Scientist: The target is a MarR family transcriptional regulator from Eubacteriales. Its site is a largely helical surface with neighbouring loops, and the binder is a 64-residue minibinder.

The target sequence is: MSKKREELLEQIWAAQDTAYDLMSEYDSLPHSYGENVLYQAEAHLIDRIALHPGVTVTDLANMVRKTPSACSQLVRRLRDKGWVEQVRNTANNRQVMLRLTPAGEHVYRDHAAFDKQCQALTFRRLEGFTEAELATYLSIQRRINEAYADDVRRSREYFT

The starting binder is: MSKEEEFQELLNKFKRFAEAYKAQIFSDEDIFVLFVRYYGRAVRKGFSKEQLKELERAYKEIIS

A model of the two together, with the target as the first chain:
């Protein structure tokens, strides 16, 4: 491996680490969407419940890649804020199903609008790149994602 | 920036996650994974054993 190639790969590795730190910091902070303040984890649950009315906590946990316990804690936060409500599953009284309240629907729409604005800003930052450069970046990122997926699989096998 | 100042910046960045954990936004696993990443970075940057122990204490304080 050439010295220049090795330096670029190390920089790509460091860039992934930096992106993870920034995304984790962003997720650790509450954000305003219209007049409501919530964390990204809460916004993601609202999105999934809006798109999947009647979803269970177990199914929701799988969608957002959290344990049922962690997901249940987040759902309690959303219920306490009046955005999510529980409904009885008529086929299984022990199964809790979820839907948005009217206030939760409003939060969903405000977050979706904000997301669209953020995406547009990101697209503007990338305007200087050609389609070929963007396609190359996408190929590289997909291979890196495969490595992350392998790492997750190995960690689960080792610790479970 | 001095080595100690660099360590304090890393430690403070990690400590900022405490609120999200206490608010139950970050799970036990989320904060542990963050700790492991910050610890690994501290090792690669060559921080002292005392500094690494300080980072570990910060993690233990968060989850206590």
């Amino acid at each position: 491996m050439s010295k220049k190639r090795e330096e670029l790969l190390e920089q790509i590795w460091a860039a992934q680490d930096t992106a993870y730190d920034l995304m984790s910091e962003y997720d650790s902070l509450p954000h305003s969407y219209g007049e409501n303040v919530l964390y990204q984890a809460e916004a993601h649950l609202i999105d999934r419940i809006a798109l999947h009315p009647g979803v269970t906590v177990t199914d929701l946990a799988n969608m957002v890649r959290k344990t049922p316990s962690a997901c249940s804690q987040l759902v309690r936060r959303l219920r306490d804020k009046g955005w999510v409500e529980q409904v009885r599953n008529t086929a299984n009284n022990r199964q809790v199903m979820l839907r948005l309240t009217p206030a939760g629907e409003h939060v969903y729409r405000d977050h979706a609008a904000f997301d669209k604005q953020c995406q547009a800003l990101t697209f503007r930052r990338l305007e200087g790149f050609t389609e070929a450069e963007l396609a190359t970046y996408l190929s590289i990122q997909r291979r890196i994602n495969e490595a992350y997926a392998d790492d997750v699989r190995r960690s689960r096998e080792y610790f479970t | 920036m001095s080595k100690e100042e660099e360590f304090q910046e890393l430690l403070n960045k990690f400590k900022r996650f405490a609120e999200a954990y206490k608010a139950q936004i970050f799970s036990d696993e989320d904060i542990f994974v963050l700790f492991v990443r910050y610890y690994g970075r501290a090792v690669r940057k060559g921080f002292s054993k005392e500094q690494l122990k300080e980072l570990e204490r910060a993690y233990k304080e968060i989850i206590s």

How do they meet?

Colleague: The structures are modelled, and every verdict on binding is a prediction from scoring the interface, with nothing measured. On the binder's helix 1, F17 lies against target S24 and S28. In the following loop, I25 touches target Y39, E42 and R77. On helix 2, D30, R37 and R41 form salt bridges with target K66, D17 and D21, respectively. Each variant is made from and compared with the best design so far, the template.

Scientist: What does R37Y do to the starting binder?

Colleague: Predicted affinity rises, and this becomes the template. Arginine pairs with target D17 and rests on Y20. Tyrosine gives up that salt bridge but hydrogen-bonds to the D17 side chain and the backbone of target Q16 and D17, while packing against D17, Y20 and Y148. A ring tipped with a hydroxyl seems to suit this partly aromatic, partly polar patch. Other contacts change too, including a new salt bridge from binder K13 to target D21.

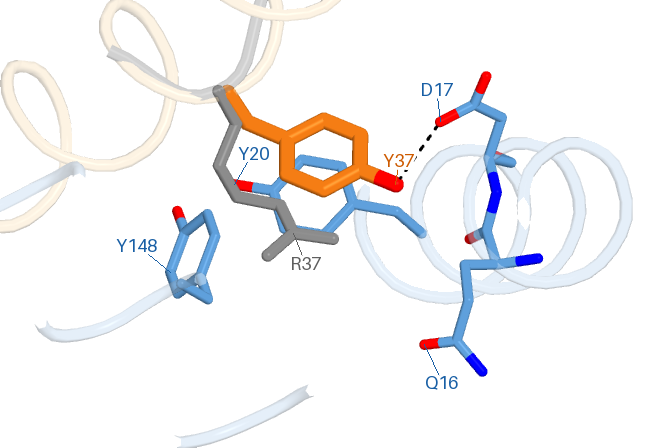
R37Y is shown with the old side chain in gray, the new one in orange, and target Q16, D17, Y20 and Y148 in blue. Throughout, dashed lines are the polar contacts of just the one model drawn; only those that persist from model to model count as bonds in the text.

Scientist: What about K13H, in helix 1?

Colleague: It scores below the template. Lysine both touches target D21 and pairs with its charge, whereas histidine makes no lasting contact. Binder Y38 also loses its packing against target Y20. Leaving this position disengaged from the target may explain the drop.

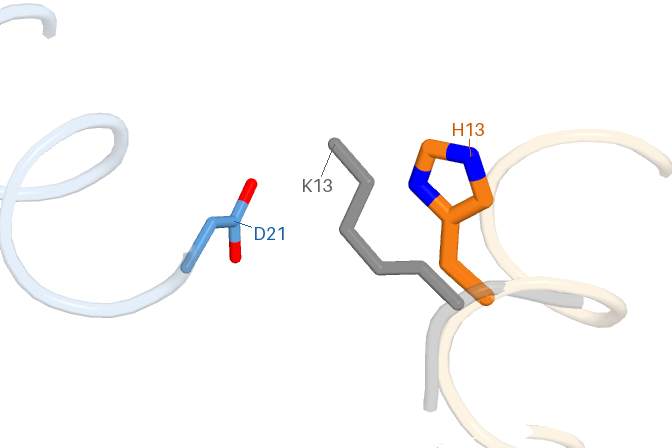
K13H is shown with target D21.

Scientist: How does R44Y fare in helix 2?

Colleague: It is predicted to bind far more weakly. Both side chains lie against target W13, but only arginine makes a salt bridge with target D17. The charge pair therefore looks important here, and an aromatic ring does not appear to compensate for it.

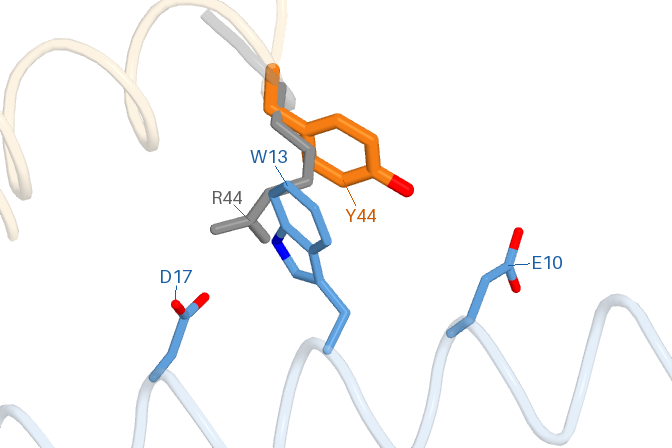
R44Y is shown with target E10, W13 and D17.

Scientist: And F17E, in helix 1?

Colleague: Predicted affinity falls sharply. Phenylalanine covers target S24 and E25, while glutamate instead touches and hydrogen-bonds to target Y20. Despite some new packing elsewhere, binder R16 loses its salt bridge to target E25, and binder Y21 leaves target D27 and S28. A negative charge is probably a poor replacement for the ring on this acidic stretch.

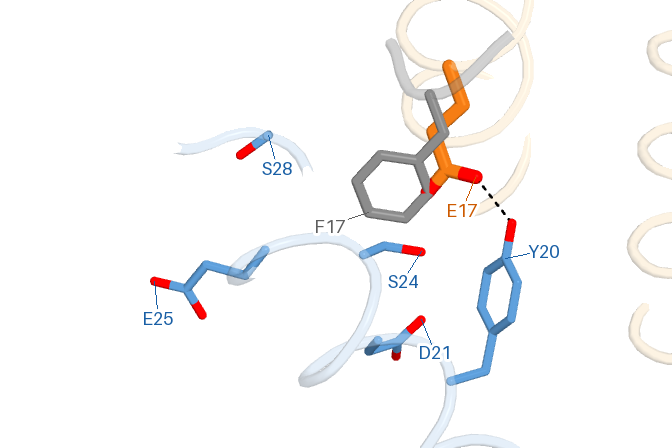
F17E is shown with target Y20, D21, S24, E25 and S28.

Scientist: What happens with Q24G in the loop?

Colleague: It is expected to be a weaker binder. Glutamine leans on target Y39, hydrogen-bonds to the backbone of target S28, and uses its own backbone to bond to target R77. Glycine only grazes target Q73 and L74, although binder A23 picks up a bond to R77. Removing the side chain may both cost an anchor and loosen the loop.

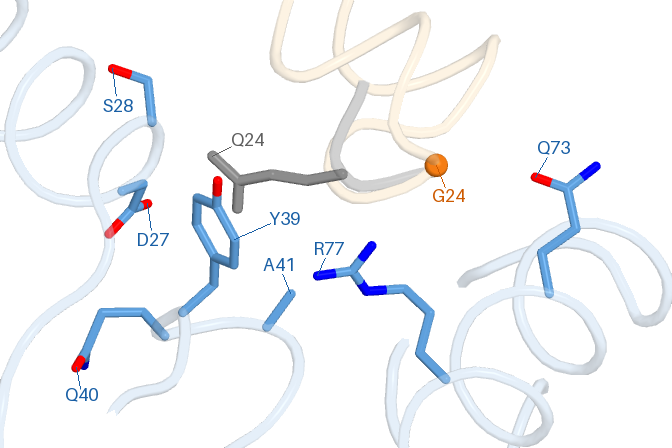
Q24G is shown with target residues including S28, Y39, Q73 and R77.

Scientist: How about E6K+F26Y together?

Colleague: The pair is superior by the score, and both enter the template. Position 6, in helix 1, has no steady target contact with either side chain. In the loop, F26 touches target A41; tyrosine keeps that contact, adds packing against target D27, and hydrogen-bonds to its backbone. That is a plausible source of the gain, but neither substitution appears alone, so the credit cannot be assigned.

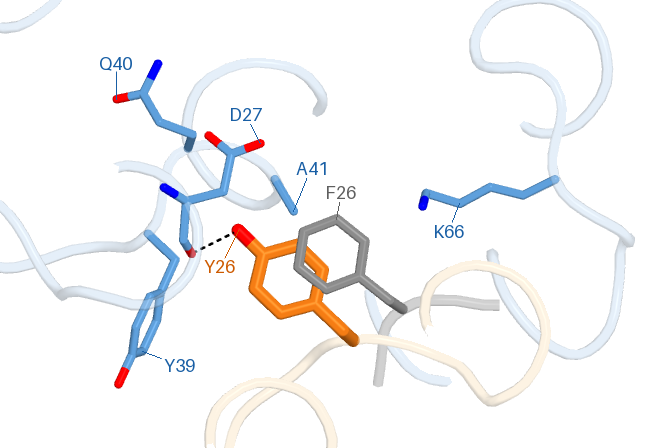
F26Y is shown with target D27, Y39, Q40, A41 and K66.

Scientist: What does F17R give?

Colleague: It scores far below the template. Arginine retains phenylalanine's contacts with target S24 and E25, and adds a salt bridge to E25 and hydrogen bonds to S24 and the D21 backbone. Binder Y21 loses touch with target S28, but the contacts do not readily explain so large a fall. Perhaps the new bonds fail to repay the cost of stripping water from a charged group.

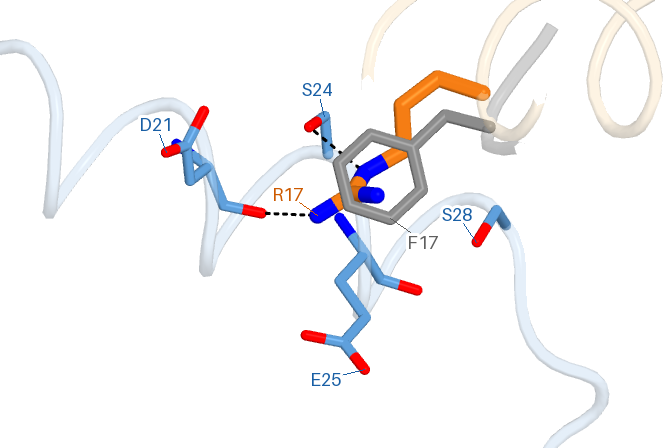
F17R is shown with target D21, S24, E25 and S28.

Scientist: And Y21I, a turn further along helix 1?

Colleague: This variant is predicted to bind much more weakly. Tyrosine rests against target D27 and S28, while the shorter, branched isoleucine finds no steady partner. Binder Y26 also loses its hydrogen bond to the target D27 backbone. The ring's reach may matter both for direct contact and for positioning the loop.

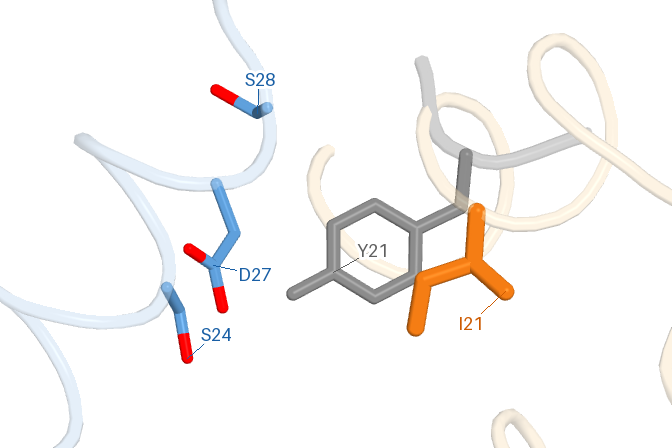
Y21I is shown with target S24, D27 and S28.

Scientist: How does F17V compare?

Colleague: It is far inferior by the score. Valine still touches target S24 but no longer reaches E25, and packing is lost between binder K13 and target D21 and between binder Y38 and target Y20. Being hydrophobic is apparently not enough without the breadth of the ring.

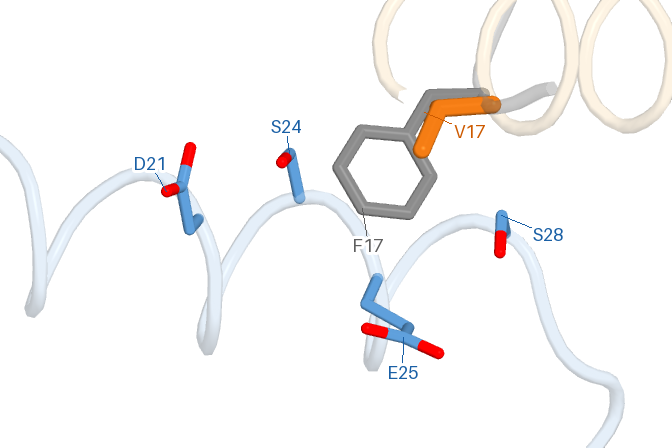
F17V is shown with target D21, S24, E25 and S28.

Scientist: What comes of K13L+K49E?

Colleague: Predicted affinity falls steeply. Leucine keeps lysine's packing against target D21 without the salt bridge, and position 49, in helix 3, has no stable target contact before or after. The binder shifts on the site, with F17 trading target E25 for S28, and Y21 leaving target D27 and S28. This variant alone cannot say which substitution is responsible.

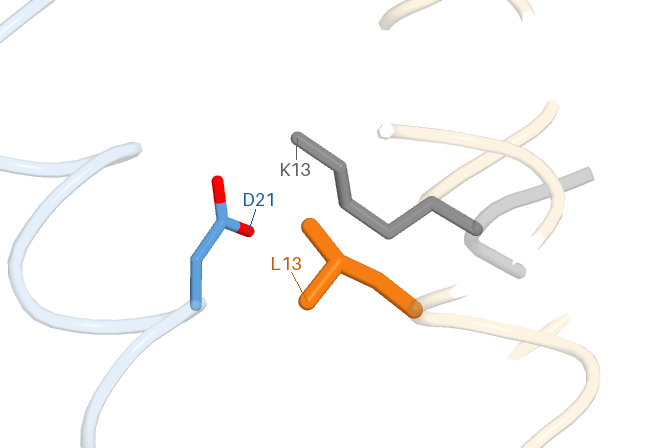
K13L is shown with target D21.

Scientist: What about the reversion Y37R?

Colleague: It is expected to be a much weaker binder. Arginine regains the salt bridge to target D17, touches target Y20 and Y148, and hydrogen-bonds to Y148. However, tyrosine's packing against D17 and its bond to that residue's backbone disappear. This suggests that the close fit is worth more here than a charge pair.

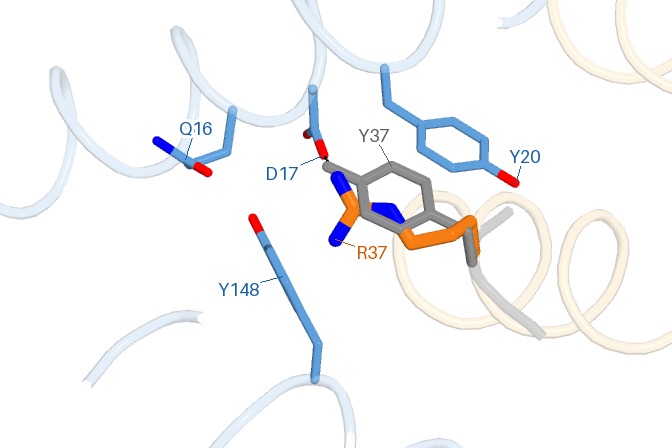
Y37R is shown with target Q16, D17, Y20 and Y148.

Scientist: And E19D+D28K, in helices 1 and 2?

Colleague: Together they score far below the template. One shortens an acidic side chain and the other reverses a charge, yet neither position holds a target contact before or after. The binder nevertheless moves, separating its K13 from target D21 and its F17 from target S24. The effect may be indirect, and cannot be pinned on either substitution.

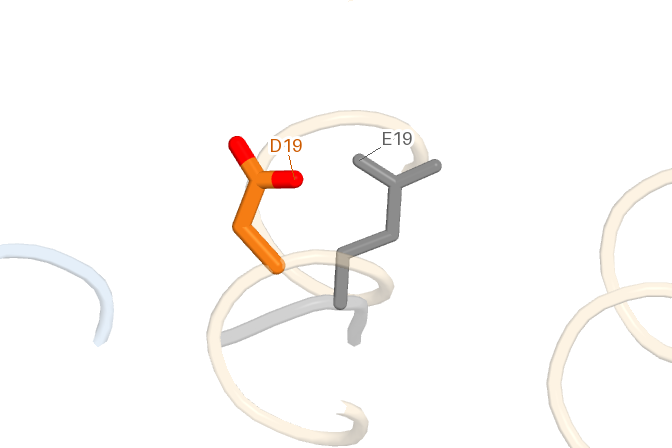
E19D is shown with the old binder laid onto the new pose and no target residue close enough to draw.

Scientist: What does E29T do in helix 2?

Colleague: It is inferior by the score. Glutamate has no persistent partner in this template, and threonine only brushes target R65 and R156, while binder S27 gains contact with target K66. These contacts leave the result unexplained, though a negative charge may be useful near such basic residues.

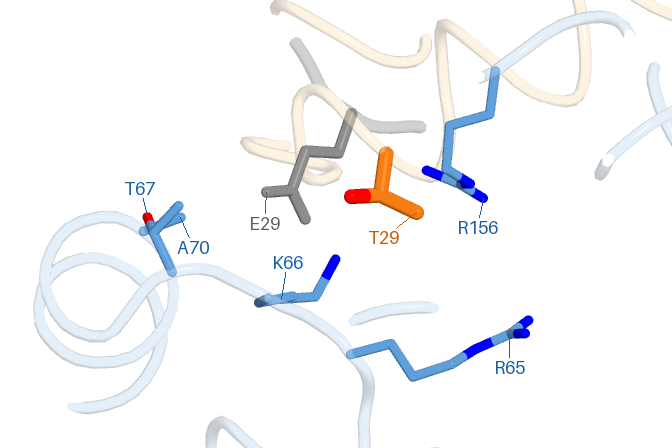
E29T is shown with target R65, K66, T67, A70 and R156.

Scientist: How does K13L fare by itself?

Colleague: It is predicted to bind more tightly and becomes the template. Leucine lies against target D21 as lysine does, so the salt bridge seems dispensable provided the packing remains, which it does not with histidine. Leucine's preference for helices may also help. The fall with K13L+K49E now points to K49E, alone or in combination with leucine.

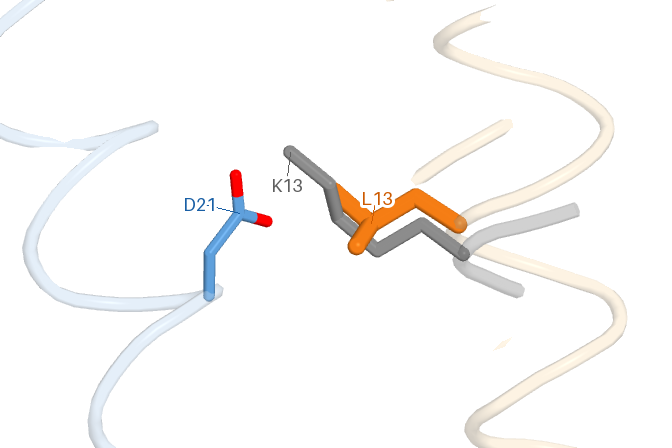
K13L is shown with target D21.

Scientist: What about F17H?

Colleague: Predicted affinity falls a long way. In this template phenylalanine spans target D21, S24 and E25; histidine keeps D21 and S24 but lets go of E25. The salt bridge from binder R16 to target E25 also goes. A smaller, more polar ring seems unable to stand in for phenylalanine's broad nonpolar face.

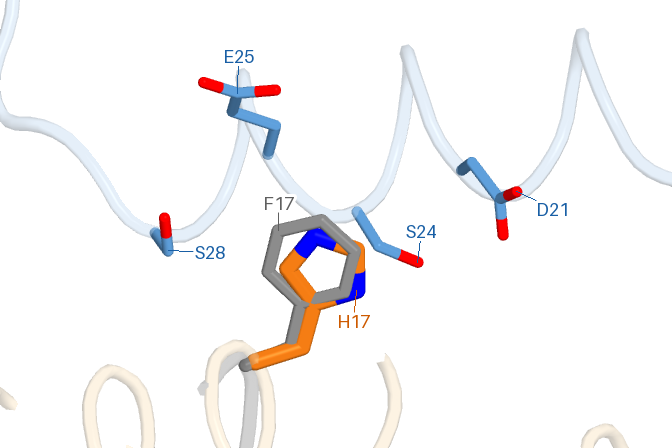
F17H is shown with target D21, S24, E25 and S28.

Scientist: What does Y37R do now that the template carries L13?

Colleague: It again scores far below the template. Arginine pairs with target D17 and touches Y20, but the hydrogen bonds to the target's Q16 and D17 backbone and the packing against Y148 are lost, and the binder shifts. The preference for tyrosine holds in each background compared.

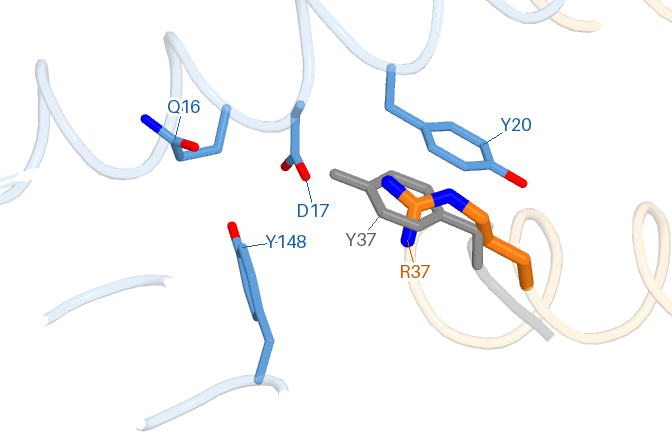
Y37R is shown with target Q16, D17, Y20 and Y148.

Scientist: And Y38F, next door in helix 2?

Colleague: It is predicted to bind more weakly. Tyrosine rests on target Y20 and hydrogen-bonds to target D21, while phenylalanine scarcely meets either. Since only the hydroxyl is removed, its bond probably helps hold the ring in place.

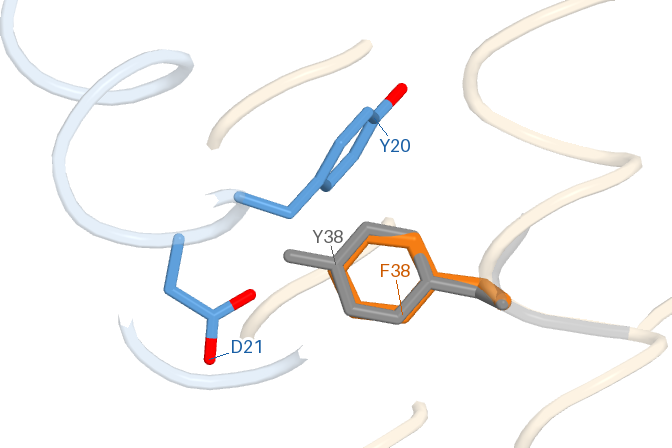
Y38F is shown with target Y20 and D21.

Scientist: Which design is best overall?

Colleague: The one carrying E6K+K13L+F26Y+R37Y, which is predicted to bind far more tightly than the start and has a confidently modelled interface.

Its sequence is: MSKEEKFQELLNLFKRFAEAYKAQIYSDEDIFVLFVYYYGRAVRKGFSKEQLKELERAYKEIIS

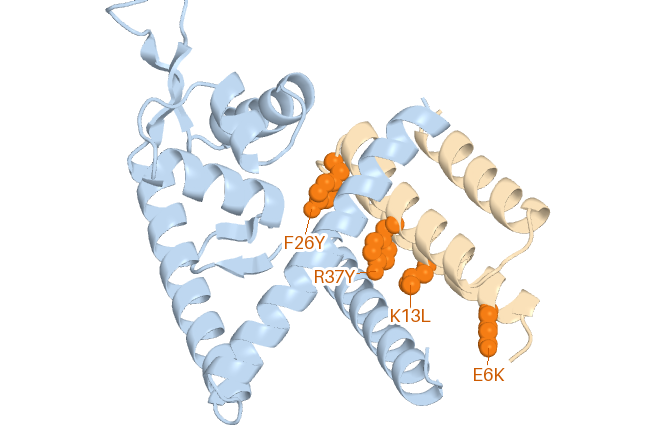
The whole final complex is shown with the target in pale blue, the binder in pale orange, and side chains that differ from the start as orange spheres.

Scientist: So what does this target want from a binder?

Colleague: The predictions favor aromatic side chains laid along the target's acidic helix. On binder helix 1, that means phenylalanine at 17 over target D21, S24 and E25, and tyrosine at 21 against target D27 and S28, supported by leucine at 13. On helix 2, they favor tyrosines at 37 and 38, which pack against target Y20 and hydrogen-bond to D17 and D21, respectively, and arginine at 44 to pair with target D17. In the loop, glutamine is preferred to glycine at 24, while Y26 has support only alongside E6K.

Glutamate is preferred to threonine at binder position 29, and in the final model it pairs with target R156. That model also has binder R41 bridging target D17 and D21, and binder F32, F35 and Y39 gathered around target F159, though no variant tests those positions.

The predictions argue against charged, smaller or more polar replacements for binder F17, shortening Y21, removing the Y38 hydroxyl or losing the R44 charge. Charge reversals outside the contact surface deserve caution too, since the pairs containing K49E and D28K both shift the binder and score far lower. An acidic surface does not call for positive charge everywhere: at binder positions 13, 17 and 37, a well-packed neutral side chain scores above one that forms a salt bridge.